Researcher: This site mixes greasy and aromatic side chains with lysines and an arginine, spread over strands and a helix, so a binder has to cover nonpolar surface while accommodating charge. The target is a ubiquitin-like domain-containing protein from Nepetoideae.

Target sequence: MEGRATTSGKSRLDQPLQHKTVVAIKSQDGDTAYYRVEREKKIGVLLSIYCKGRNIKKSDVTFIHDGVRIQPTKTFIQLGIKDGDEIDAMVHQNGGGYLC

Starting 74-residue minibinder: PSKMEEIRMLIKRLEAVLAKGKAGNYDGFEDDFDYAMNRLERLADEVGDDEVDKKIFDLEFMYNKIWNLKLAAQ

The two are predicted to dock like this:
Amino acid sequence: MEGRATTSGKSRLDQPLQHKTVVAIKSQDGDTAYYRVEREKKIGVLLSIYCKGRNIKKSDVTFIHDGVRIQPTKTFIQLGIKDGDEIDAMVHQNGGGYLC
Amino acid sequence: PSKMEEIRMLIKRLEAVLAKGKAGNYDGFEDDFDYAMNRLERLADEVGDDEVDKKIFDLEFMYNKIWNLKLAAQ
């Protein structure tokens, strides 16, 4: 159960809830982090949040969904990312020192 | 109030939502955050202020961290 039944959900003039979807980013070490995202937004912000949480440079990581390298300027809709989908985070061998 | 004043008020509201979640009180957590963040993001787009954008990023980072803690507690 995601939200609460409050007065915010009753008004046609108030649309406080937007559709959120859950995506996962799976690290090479098997760790998985879950994120609630708005599908209309560009994925680049999520990728930056992931990198901050793991203390790695975004330039040192390749993100893959469904076998395809993610372009950070695309939205979740444009990438075809659906609720429950996984994104693979692949750290480059020579890109950023010791990782993994 | 001006756009920047409303932005500052929304940031304080978001910080309060996060503080409750950090303390383990998840009452209305997703809805309260989503509502205030959507309003903040609209104003931030109109203003185009880098410091506001940085703050939004930090708020989203903290939200996701707490949300994952909520999931782990289920």

Modeller: All structures here are modelled, and every statement about binding is a prediction drawn from them, not a measurement.

Researcher: What does E41D do in the binder's second helix?

Modeller: It is predicted to weaken binding. E41 forms a salt bridge with target K41, despite lying near the like-charged target E38. The shorter aspartate stays near E38 but loses K41, and the pose shifts. A new salt bridge and backbone hydrogen bond with target R4 apparently do not compensate.

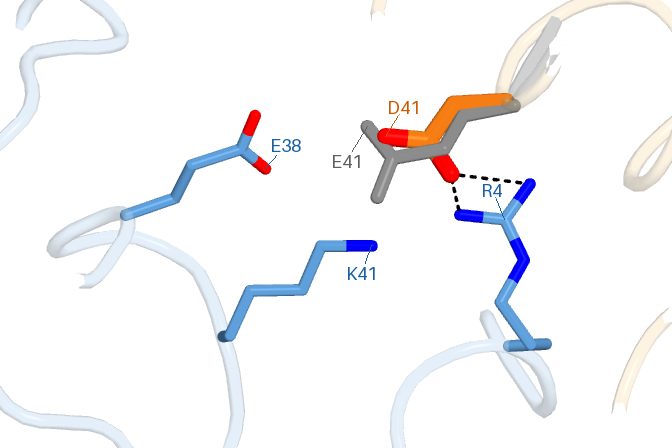
E41D near target R4, E38 and K41, with the old side chain gray, the new one orange and target residues blue. In every panel, a dashed line is a polar contact in that particular model; some don't hold up in repeat predictions, and the text doesn't count them.

Researcher: And D34Y, on the same helix?

Modeller: This variant is expected to be a much weaker binder. D34 rests against target K20 and forms salt bridges with both K20 and R36. Tyrosine removes the charge and adds bulk, either of which could matter, and the model cannot place the variant reliably.

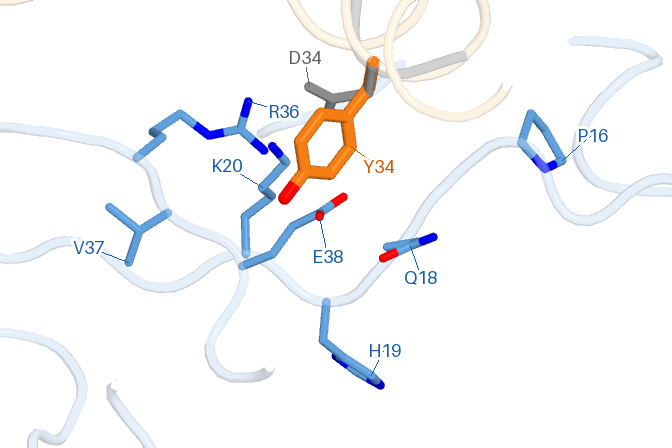
D34Y laid onto the earlier pose, near target K20, R36 and E38.

Researcher: What about E6I in the first helix?

Modeller: The predicted effect is negative. Neither side chain makes consistent contact with the target, so the contacts do not explain it.

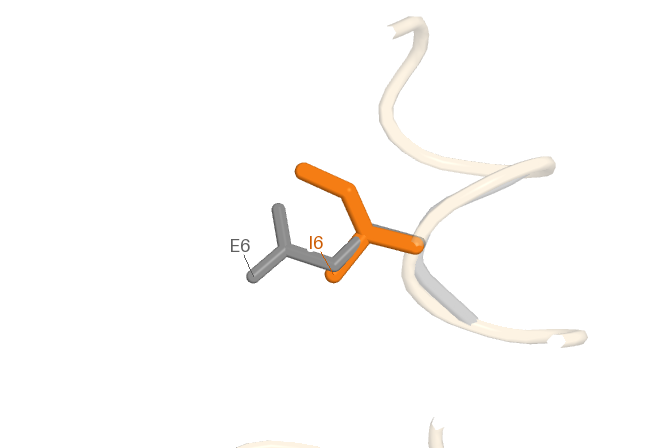
E6I, with no target residue close enough to be drawn.

Researcher: How does Y35W fare in the binder's second helix?

Modeller: It is expected to reduce affinity. Neither ring engages the target steadily, which leaves the cause unclear.

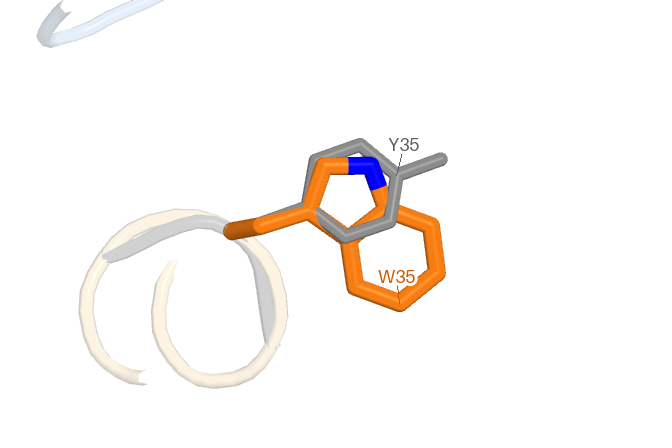
Binder mutation Y35W, with no target residue near enough to show.

Researcher: What happens with N68F in the third helix?

Modeller: It is predicted to weaken binding sharply. The N68 amide hydrogen-bonds to the backbone of target Y34, in a strand. Phenylalanine cannot make that bond and needs more room, which may be why no dependable pose emerges.

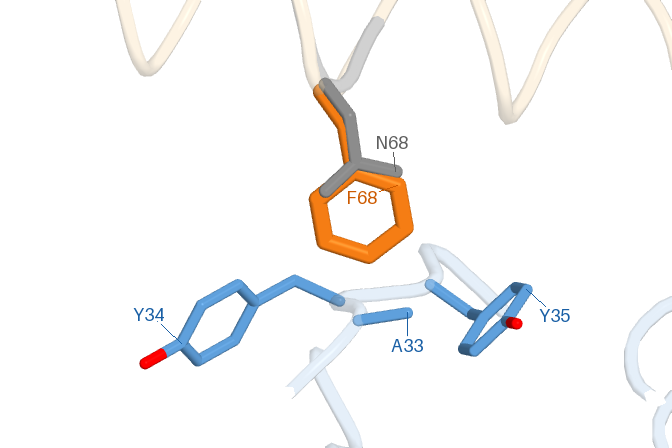
N68F laid onto the earlier pose, beside target A33, Y34 and Y35.

Researcher: And F61Y, also in the third helix?

Modeller: The variant is expected to be a weaker binder. F61 lies against I49, K52 and G53 of the target's helix. Tyrosine keeps the latter two but loses I49 as the pose shifts. Its hydroxyl may be awkward to accommodate on this largely nonpolar surface.

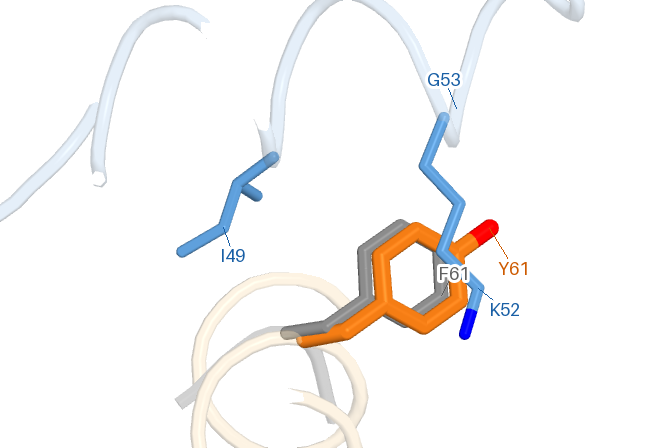
F61Y with target I49, K52 and G53.

Researcher: One turn away, what does F57H do?

Modeller: The predicted effect is strongly negative. F57 covers target S48, I49 and K52, and with histidine the binder's placement becomes uncertain. A smaller, more polar ring is probably a poor match for the isoleucine and the lysine's hydrocarbon stem.

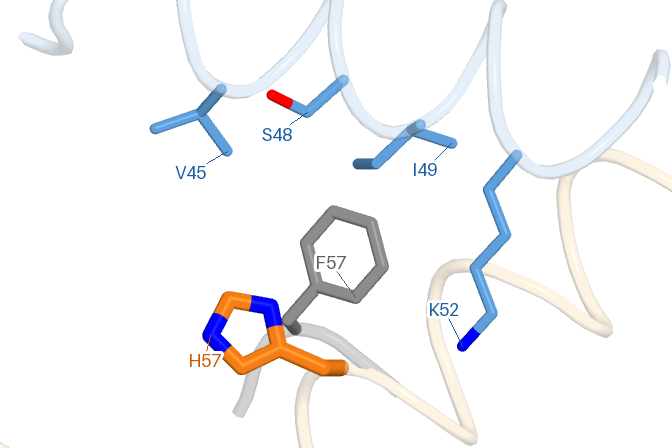
F57H with target V45, S48, I49 and K52.

Researcher: What about E30Q in the second helix?

Modeller: It is expected to reduce affinity greatly. E30 lies against target R36, whereas the glutamine variant has no trustworthy pose. The two side chains are nearly the same shape, so negative charge beside the arginine seems important, even without a modelled salt bridge.

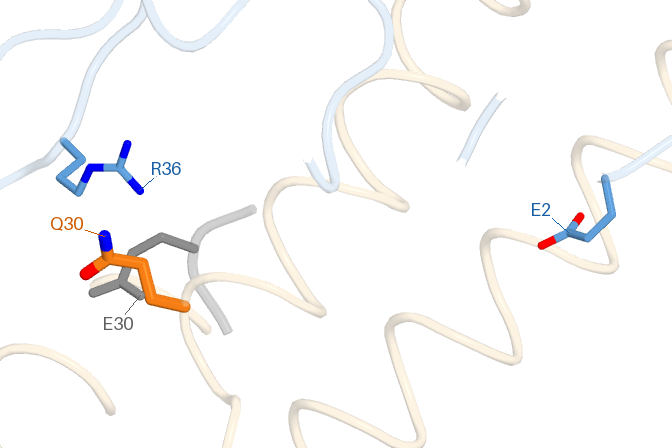
E30Q near target E2 and R36.

Researcher: And N38Q, further along that helix?

Modeller: This mutation is predicted to strengthen binding. N38 only grazes target E38, and the longer glutamine brushes target Q18 instead, in a shifted pose. Such faint contacts do not account for the gain. The variant becomes the current lead.

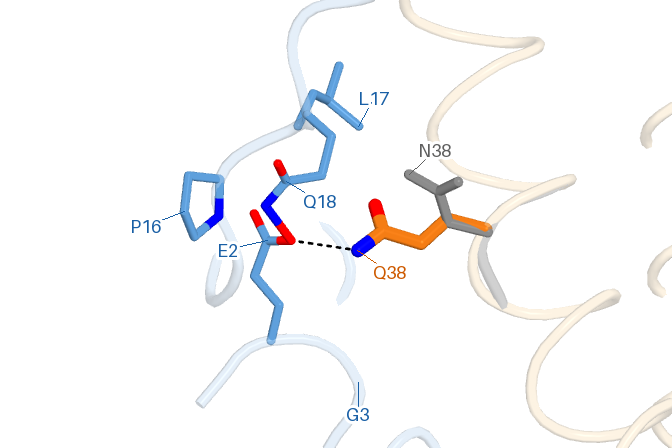
N38Q near target P16, L17 and Q18.

Researcher: On that background, what does L71K do near the end of the third helix?

Modeller: The result is expected to be a far weaker binder. L71 sits against the ring of target Y34. Lysine trades a branched, greasy side chain for a flexible, charged one, probably spoiling that fit, and the model finds no convincing arrangement.

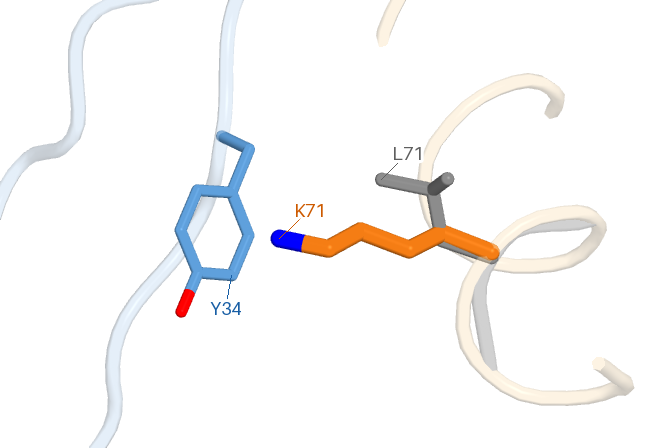
L71K laid onto the earlier pose, beside target Y34.

Researcher: How about W67F, a turn earlier?

Modeller: It is expected to enhance affinity. W67 spans target V22, Y34, Y35 and R36 on the strands. Phenylalanine retains only Y34 and R36, and binder F61 also loses touch with target I49. The smaller ring may sit more comfortably, though the contacts alone do not explain the improvement. W67F joins N38Q in the current lead.

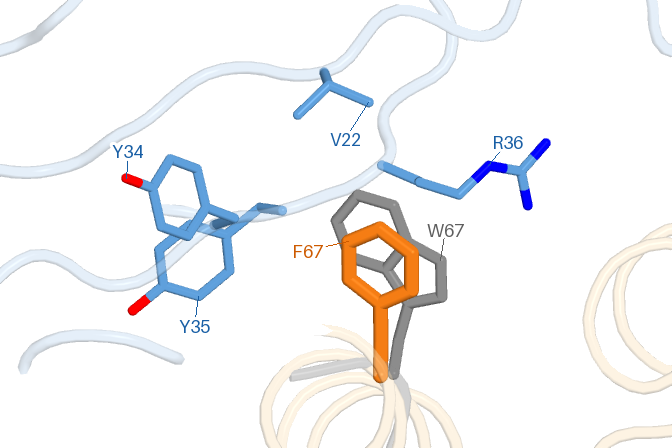
W67F with target V22, Y34, Y35 and R36.

Researcher: What does E41D do in this lead?

Modeller: The predicted effect is again negative. The pose shifts, the salt bridge to target K41 disappears, and the acid remains near target E38. Both backgrounds suggest that glutamate's extra carbon helps it reach the lysine.

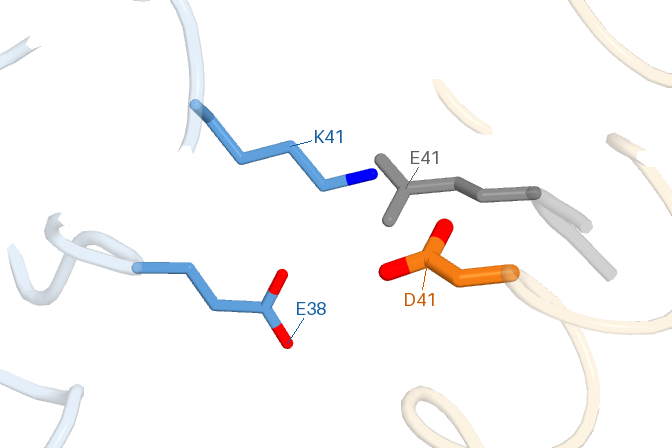
E41D with target E38 and K41.

Researcher: And E30R in the second helix?

Modeller: It is predicted to weaken binding severely. The glutamate lying against target R36 becomes a positive residue likely to repel it, and no reliable pose is found. Together with E30Q, this points to a need for negative charge here.

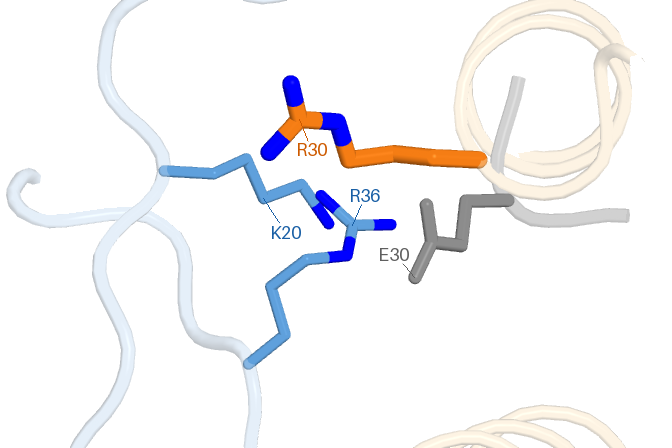
E30R near target K20 and R36.

Researcher: What about N64Q in the third helix?

Modeller: This variant is expected to be a much stronger binder. N64 touches only target Y35. Glutamine keeps that contact, reaches target I49 and hydrogen-bonds to the backbone of target R36. Binder F61 also regains I49, and binder F67 picks up target V22. One extra carbon seems to let the amide reach the strand while the side chain touches the helix. The current lead now carries N38Q, W67F and N64Q.

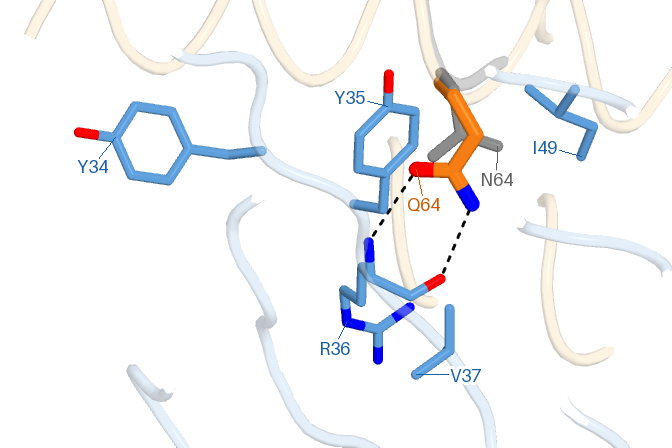
N64Q with target Y35, R36 and I49.

Researcher: What happens with Q38N, restoring the original residue?

Modeller: Predicted binding is essentially unchanged. A glancing contact with target Q18 gives way to one with target E38. Whatever glutamine offered earlier is not evident in this background, and the current lead keeps Q38.

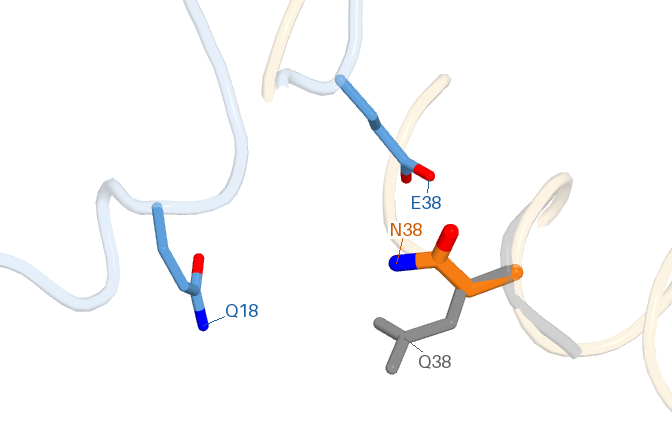
Q38N near target Q18 and E38.

Researcher: And Y63W in the third helix?

Modeller: It is expected to leave affinity about the same. Y63 hydrogen-bonds to target R36, while tryptophan rests against that arginine in a shifted pose. One interaction may roughly replace the other. Y63 stays.

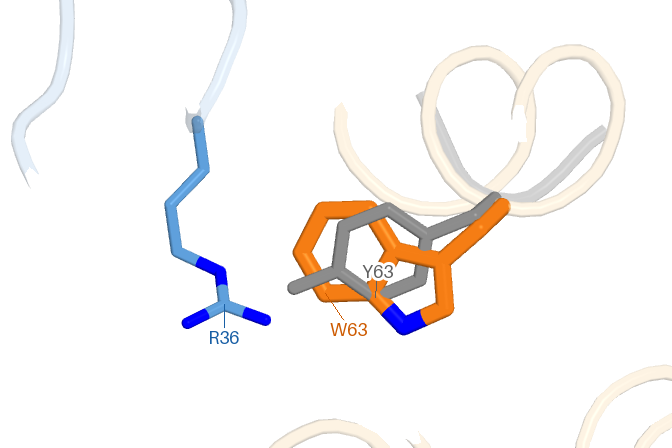
Y63W beside target R36.

Researcher: Which design comes out best overall?

Modeller: The one combining N38Q, N64Q and W67F. It is expected to be a much stronger binder than the start, and its interface is modelled with confidence.

Its sequence: PSKMEEIRMLIKRLEAVLAKGKAGNYDGFEDDFDYAMQRLERLADEVGDDEVDKKIFDLEFMYQKIFNLKLAAQ

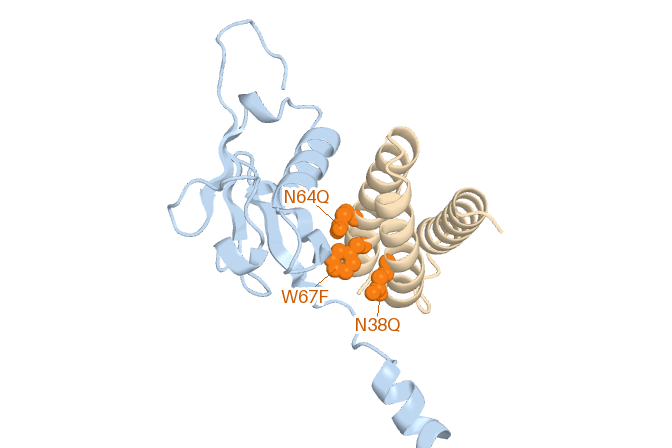
The final complex, with the target pale blue, the binder pale orange and side chains that differ from the start as orange spheres.

Researcher: So what does this target want from a binder?

Modeller: The predictions favor a third helix that covers both the target's helix and its strands. Phenylalanines at binder positions 57 and 61 cover target I49 and K52, with binder D58 nearby pairing with K52, though that acid is untested. On the strands, phenylalanine is preferred to tryptophan at binder position 67, and leucine suits 71, against target Y34. Amides bond to the target's backbone, with glutamine favored at binder position 64 and asparagine at 68.

On the second helix, the predictions favor acids: E30 beside target R36, D34 bridging target K20 and R36, and E41 reaching target K41. Binder position 63 accepts tyrosine or tryptophan, and 38 takes either amide in the final background.

They argue against removing the charge at binder positions 30 or 34, shortening 41, making 57, 61 or 71 more polar, or putting a bulky ring at 68. Even away from the interface, as at binder positions 6 and 35, a mutation can lower predicted affinity.